The target is a PAS domain-containing protein from Oscillatoriales.

Target sequence, possibly a single domain: MYPSYIAGTDQLYPDDNLPLERAWRGESVVVDDIEVHQPDRIIPVEARARPIHDAHGNITFAITTFQDINERQKAEA

Starting nanobody, numbered sequentially along the chain: QVQLQESGGGLVQAGGSLRLSCAASGSISSADGMGWYRQAPGKEREFVATIGSSGSTNYADSVKGRFTISRDNAKNTVYLQMNSLKPEDTAVYYCAVKKYLPDNPFVARPYWGQGTQVTVSS

Here is the predicted structure of the unmutated complex.
Amino acid sequence: MYPSYIAGTDQLYPDDNLPLERAWRGESVVVDDIEVHQPDRIIPVEARARPIHDAHGNITFAITTFQDINERQKAEA
Amino acid sequence: QVQLQESGGGLVQAGGSLRLSCAASGSISSADGMGWYRQAPGKEREFVATIGSSGSTNYADSVKGRFTISRDNAKNTVYLQMNSLKPEDTAVYYCAVKKYLPDNPFVARPYWGQGTQVTVSS
Repeated sequence: MYPSYIAGTDQLYPDDNLPLERAWRGESVVVDDIEVHQPDRIIPVEARARPIHDAHGNITFAITTFQDINERQKAEA
Repeated sequence: QVQLQESGGGLVQAGGSLRLSCAASGSISSADGMGWYRQAPGKEREFVATIGSSGSTNYADSVKGRFTISRDNAKNTVYLQMNSLKPEDTAVYYCAVKKYLPDNPFVARPYWGQGTQVTVSS
């Protein structure tokens, strides 16, 4: 598993602030301050997470998604 | 692939204490996040406390200062020490484990225990 960093820094992303962790605590979040460090490149990502409640109101699954936003960031620059 | 067994629930007077335990077995490691959730009658299940792989803890505002989560990685067991209990804490308490997918640091699969009843009388 490749480590994640706070974008633009050498600081590891705090594990208790990862989008899925926040969703499990009931937050719905969209963040773009994460970089995934692979052996040969750094990938900036947009991550989305939210809790899922079933028909009984139980939290049975928290979902996060992420996208490589490298091309979007270049276009916006 | 993960089995969770909760214990420690019961009936207690307001102001009292209980300690919940949840033993996890199967495909589990110290890297898996563990936590406690609760559900009162007629309400949605809510977050109570979590403990991450680094030992970082997080608490719902309603229990902060009264509840303490801890884990024993050698036993794959998570605990919830509940002090200064209030009638509002009455609920079924569920243990949870979430396992991140090996190839995706942003996606995890949840596993839930069957729950243990905590009843706080006034």

All structures here, and all judgments of whether a mutation strengthens, weakens or preserves binding, come from computation rather than measurement.

## Phe106Lys

The binder's Phe106, in CDR3, rests against the target's Ile34, Val36, Thr64 and Phe66. What does Phe106Lys do?

Prediction: The variant is expected to be a weaker binder, and cannot be placed reliably on the target. A charged side chain probably suits this largely hydrophobic patch poorly.

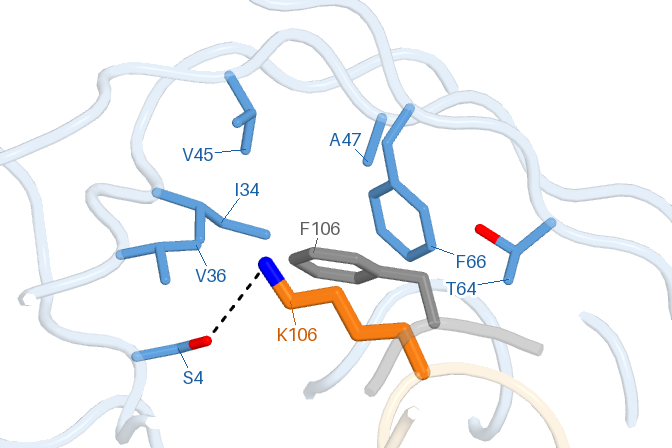
Phe106Lys, with the old side chain gray, the new one orange, and target residues including Ile34, Val36, Thr64 and Phe66 blue. Each close-up shows one of several predicted models, with close polar atoms joined by dashes; only those that persist from model to model count as bonds in the text.

## Phe106Tyr

What about Phe106Tyr, which adds a hydroxyl to the ring lying on that patch?

Prediction: It is a predicted loss, with no dependable binding mode. The hydroxyl may be hard to accommodate among nonpolar neighbors.

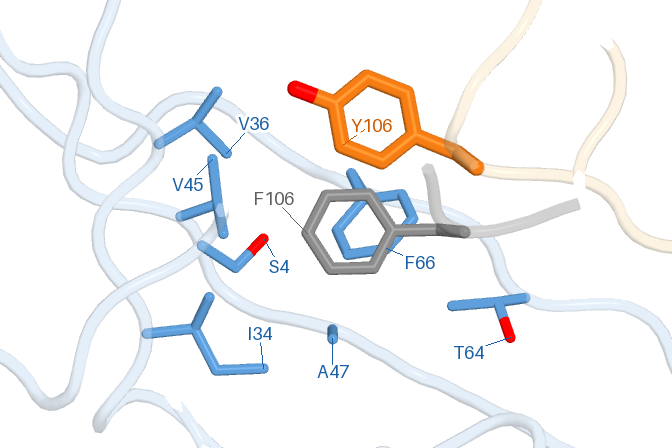
Phe106Tyr beside the target's Ile34, Val36, Thr64 and Phe66.

## Pro102Tyr

Pro102 in CDR3 only grazes the target's Met1. How does Pro102Tyr fare?

Prediction: The mutation is predicted to be harmless but no improvement, and is not kept. The tyrosine finds no lasting contact, although the binder's Trp112 now meets the target's Trp24.

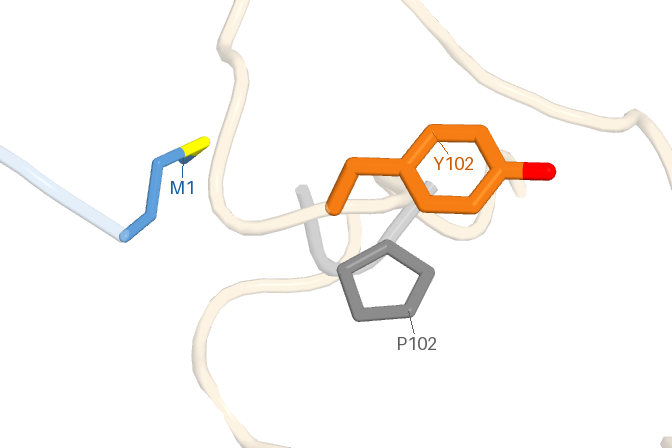
Pro102Tyr near the target's Met1.

## Asn58Arg/Leu101Thr

The binder's Asn58, in CDR2, lies against the target's Arg25, while Leu101 in CDR3 brushes the target's Met1. What follows from Asn58Arg/Leu101Thr?

Prediction: The pair is predicted to destabilize the complex, whose arrangement becomes uncertain. Arginine could be repelled by the target's Arg25, but neither mutation was tried alone.

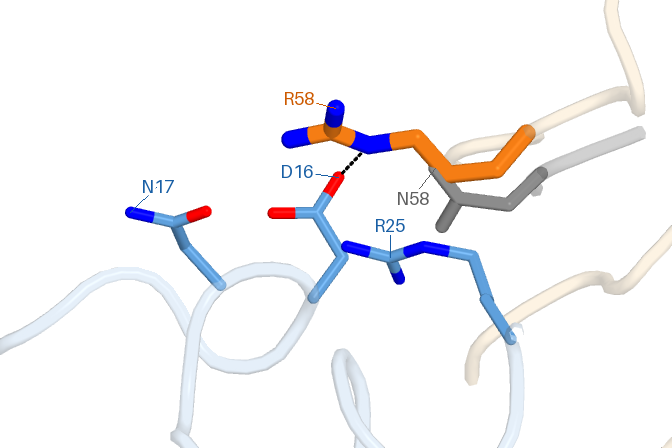
Asn58Arg with the target's Asp16, Asn17 and Arg25.

## Ser53Ala/Asn104Lys

Ser53 in CDR2 and Asn104 in CDR3 make only glancing contact with the target's Asp15 and Met1, respectively. What is the effect of Ser53Ala/Asn104Lys?

Prediction: This is a poorer predicted binder, with no reliable placement. Such marginal contacts do not explain the loss or show which mutation is responsible.

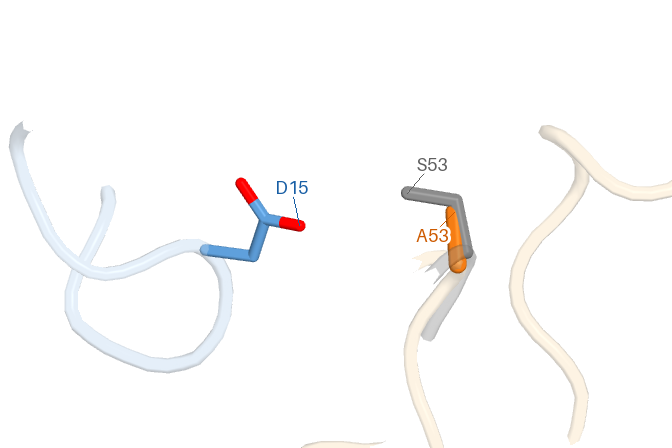
Ser53Ala near the target's Asp15.

## Val97Leu/Ala108Ile

In CDR3, Val97 skims the target's Trp24, and Ala108 skims its Leu20 and Phe61. What happens with Val97Leu/Ala108Ile?

Prediction: The result is a large predicted gain, and this variant becomes the parent sequence. Leu97 has no persistent target contact. Ile108 nestles against the target's Leu20 and Trp24 and forms a backbone hydrogen bond with its Ala62. The binder's Phe106 adds a backbone bond to the target's Thr64, while binder residues Val107 and Arg109 meet the target's Ile63 and Phe61. Some contacts disappear, including that of Phe106 with the target's Ile34.

Isoleucine plausibly fills a hydrophobic space and settles CDR3 along the target's strand, though Leu97 may contribute too.

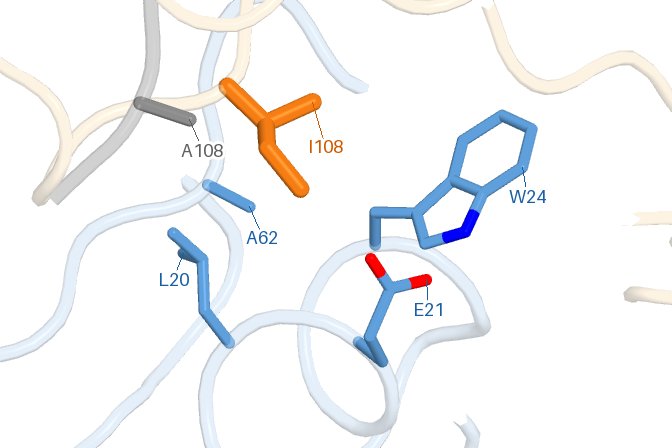
Ala108Ile among the target's Leu20, Glu21, Trp24 and Ala62.

## Lys99Arg

Lys99 in CDR3 has no consistent contact with the target. Does Lys99Arg matter?

Prediction: It is predicted to be harmful relative to the new parent sequence. Arginine keeps the charge and also makes no lasting contact, so the interface offers no explanation.

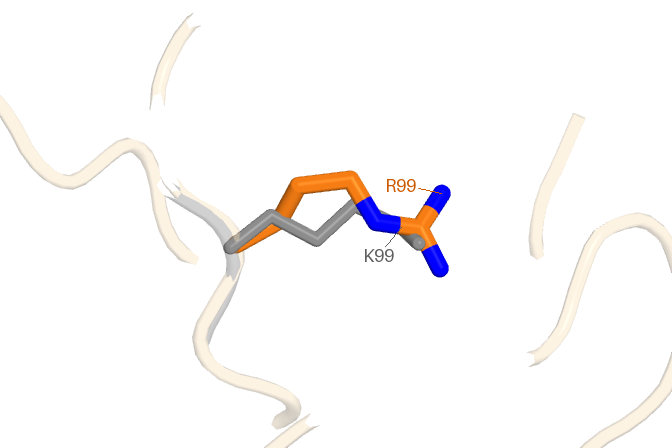
Lys99Arg, with no target residue close enough to be drawn.

## Ala96Val

Ala96, at the base of CDR3, lightly touches the target's Trp24. What comes of Ala96Val?

Prediction: The variant is expected to be a much weaker binder, and its position on the target is uncertain. There may be too little room near the tryptophan for a branched side chain.

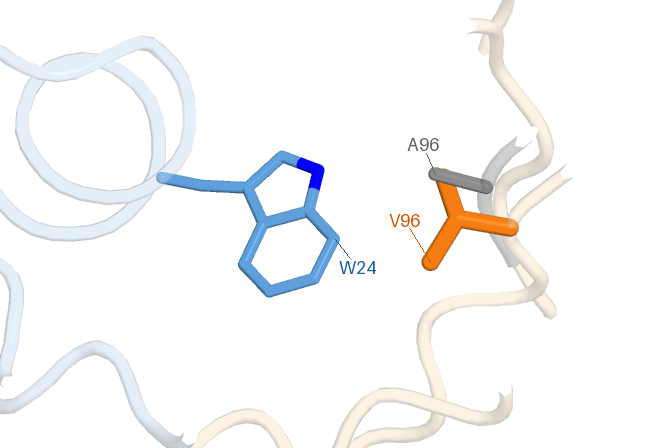
Ala96Val beside the target's Trp24.

## Met34Ala

The binder's Met34, in CDR1, also has only faint contact with the target's Trp24. How does Met34Ala compare?

Prediction: It is a better predicted binder and becomes the parent sequence. Alanine remains just as peripheral, but the binder's Pro110 trades contact with the target's Thr60 for contact with Trp24. The benefit may be indirect, through a shift in how CDR3 sits.

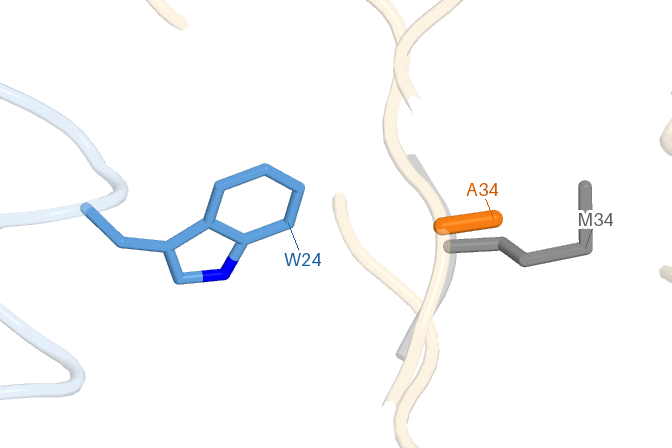
Met34Ala near the target's Trp24.

## Gly35Val

Next door in CDR1, Gly35 just reaches the target's Trp24. What does Gly35Val change?

Prediction: A large loss is predicted, and no trustworthy complex emerges. Adding a side chain may crowd the tryptophan or disturb the nanobody's own structure.

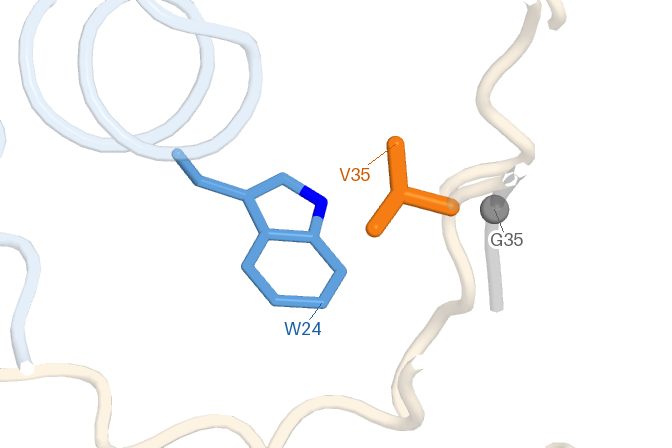
Gly35Val beside the target's Trp24.

## Phe106Val

In the current parent sequence, Phe106 rests on the target's Met1, Thr64 and Phe66, with a backbone hydrogen bond to Thr64. What about Phe106Val?

Prediction: This is a far poorer predicted binder, with no well-defined binding mode. Valine is hydrophobic but probably too short to cover the surface that the ring did.

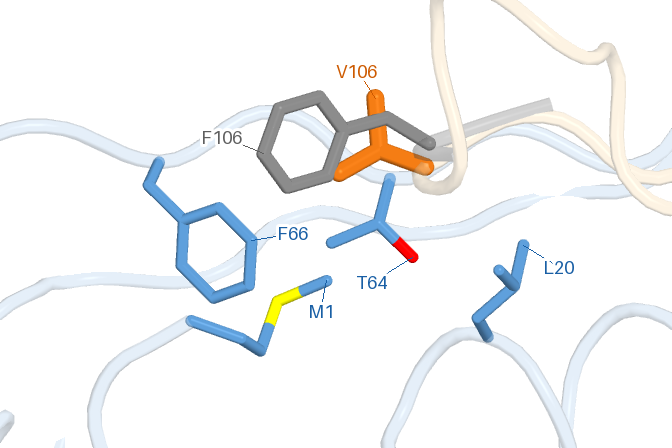
Phe106Val with the target's Met1, Leu20, Thr64 and Phe66.

## Ile108Phe

The binder's Ile108 sits against the target's Leu20 and Trp24 and bonds to the backbone of its Ala62. What is the outcome of Ile108Phe?

Prediction: The mutation is predicted to destabilize the complex greatly. Phenylalanine keeps those contacts and also presses on Ala62. Elsewhere, the binder's Pro110 regains the target's Thr60, but binder residues Thr50 and Val107 lose the target's Arg25 and Phe61, respectively. The ring may be too bulky, displacing its neighbors.

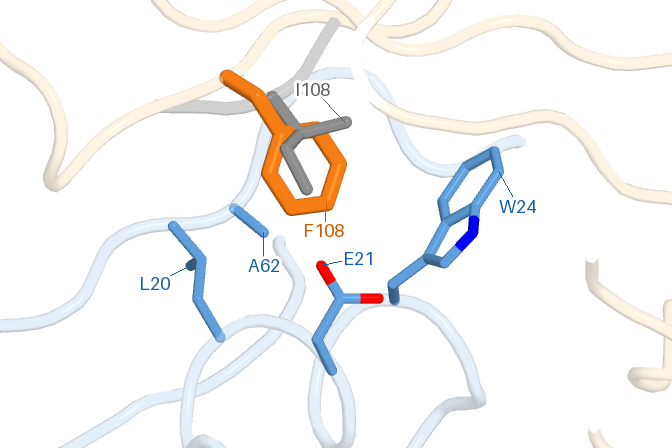
Ile108Phe among the target's Leu20, Glu21, Trp24 and Ala62.

## Gly35Pro

How does Gly35Pro affect the binder's glycine at the edge of the target's Trp24?

Prediction: It is predicted to be very harmful, leaving the binder without a reliable placement. Taken with the valine result, this suggests that the position needs glycine's small size or backbone freedom.

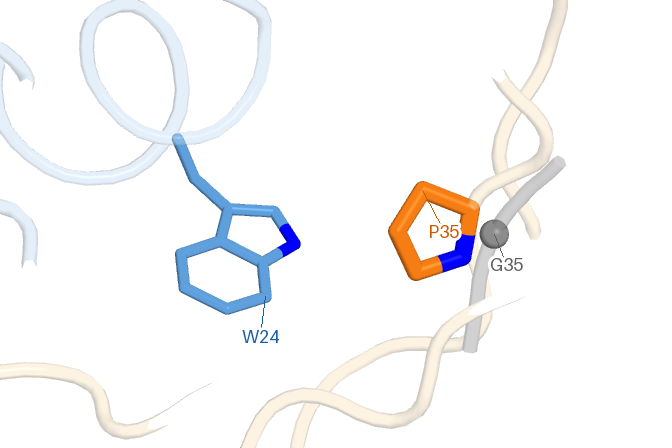
Gly35Pro beside the target's Trp24.

## Pro110Gly

Pro110 in CDR3 leans on the target's Trp24 and Ile59. What does Pro110Gly bring?

Prediction: The mutation is predicted to stabilize the complex and joins the parent sequence. Gly110 gives up that packing but forms a backbone hydrogen bond with the target's Thr60. The binder's Tyr37 exchanges packing on the target's Trp24 for a hydrogen bond to it, and the binder's Trp112 takes the place of its Thr50 as a contact for Trp24.

Unlike proline, glycine has a backbone NH to donate, which together with its flexibility probably extends the pairing of CDR3 with the target's strand.

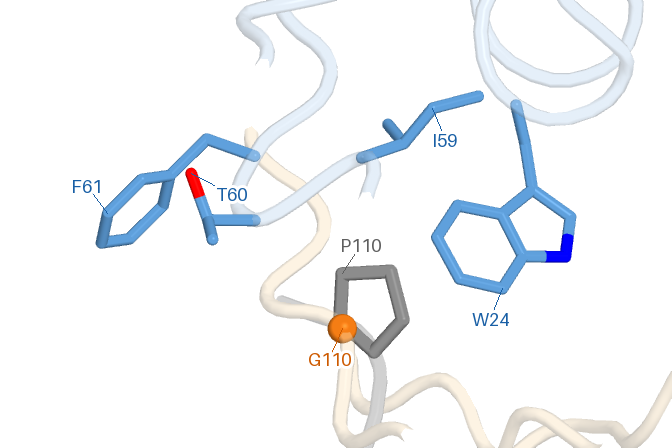
Pro110Gly with the target's Trp24, Ile59, Thr60 and Phe61.

## Phe106Trp

The binder's Phe106 still covers the target's Met1, Thr64 and Phe66. What happens with Phe106Trp?

Prediction: Binding is expected to stay about the same, so the parent sequence keeps phenylalanine. Tryptophan retains Met1, Phe66 and the backbone bond to Thr64, though it no longer packs against Thr64. A large, mostly nonpolar ring seems to be what this patch needs.

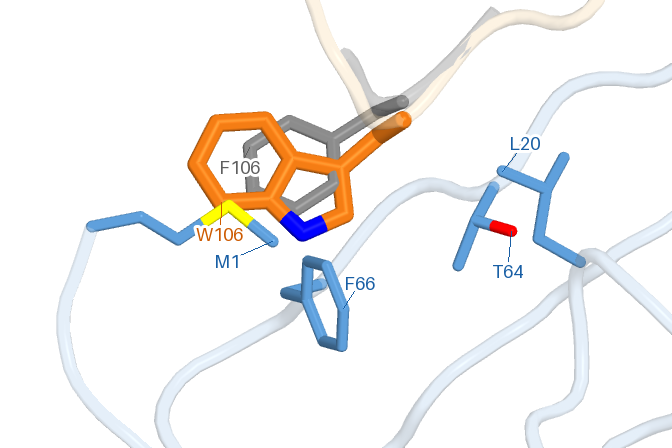
Phe106Trp with the target's Met1, Leu20, Thr64 and Phe66.

## Ile108Trp

The binder's Ile108 remains against the target's Leu20 and Trp24, bonded to the backbone of Ala62. How does Ile108Trp fare?

Prediction: The variant is expected to be a far weaker binder. Tryptophan keeps these contacts, adds packing on the target's Ala23, Ile59, Phe61 and Ala62, and hydrogen bonds to the backbone of Leu20. However, the target's Trp24 loses a hydrogen bond with the binder's Tyr37 and its contact with the binder's Trp112. As with phenylalanine, excess bulk probably distorts the surrounding fit despite the added contacts.

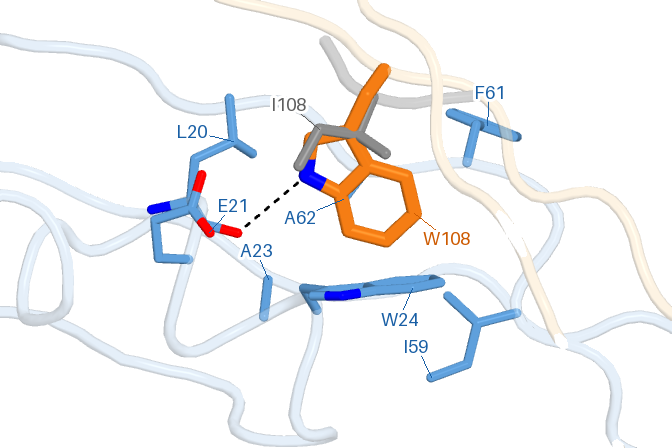
Ile108Trp among the target's Leu20, Ala23, Trp24, Ile59, Phe61 and Ala62.

## What this target wants

The best design carries Met34Ala/Val97Leu/Ala108Ile/Pro110Gly. It is expected to be a much stronger binder than the starting nanobody, and its interface is modelled with confidence.

Final sequence: QVQLQESGGGLVQAGGSLRLSCAASGSISSADGAGWYRQAPGKEREFVATIGSSGSTNYADSVKGRFTISRDNAKNTVYLQMNSLKPEDTAVYYCALKKYLPDNPFVIRGYWGQGTQVTVSS

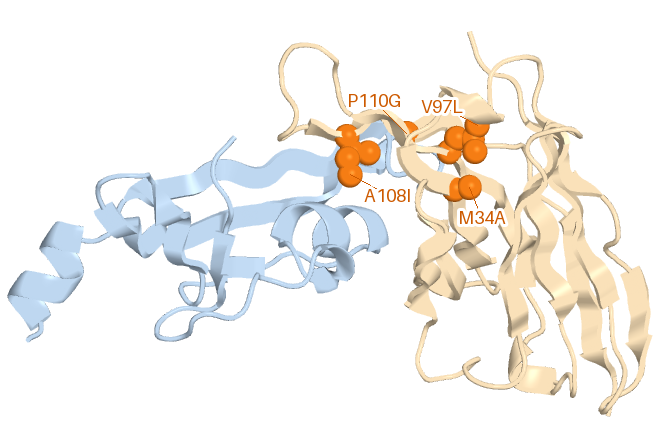
The final complex, with the target pale blue, the binder pale orange and the side chains that differ from the start as orange spheres.

The predictions favor a CDR3 that runs along the target's strand, with backbone hydrogen bonds from binder positions 106, 108 and 110 to the target's Thr64, Ala62 and Thr60. Position 106 does best with phenylalanine or tryptophan, position 108 with a medium-sized aliphatic side chain such as isoleucine, and position 110 with glycine rather than proline.

On the target's helix, Trp24 is surrounded by the binder's Tyr37, Ala96, Lys98, Ile108 and Trp112, and small residues are favored at binder positions 34, 35 and 96. The target's Glu21 takes a salt bridge from the binder's Lys98 and a hydrogen bond from its Tyr100, although neither was varied.

The predictions disfavor lysine, tyrosine or valine at binder position 106, large rings at 108, valine or proline at 35, valine at 96 and arginine at 99. They reward a close fit around the target's Trp24 and strand pairing more than the sheer number of contacts.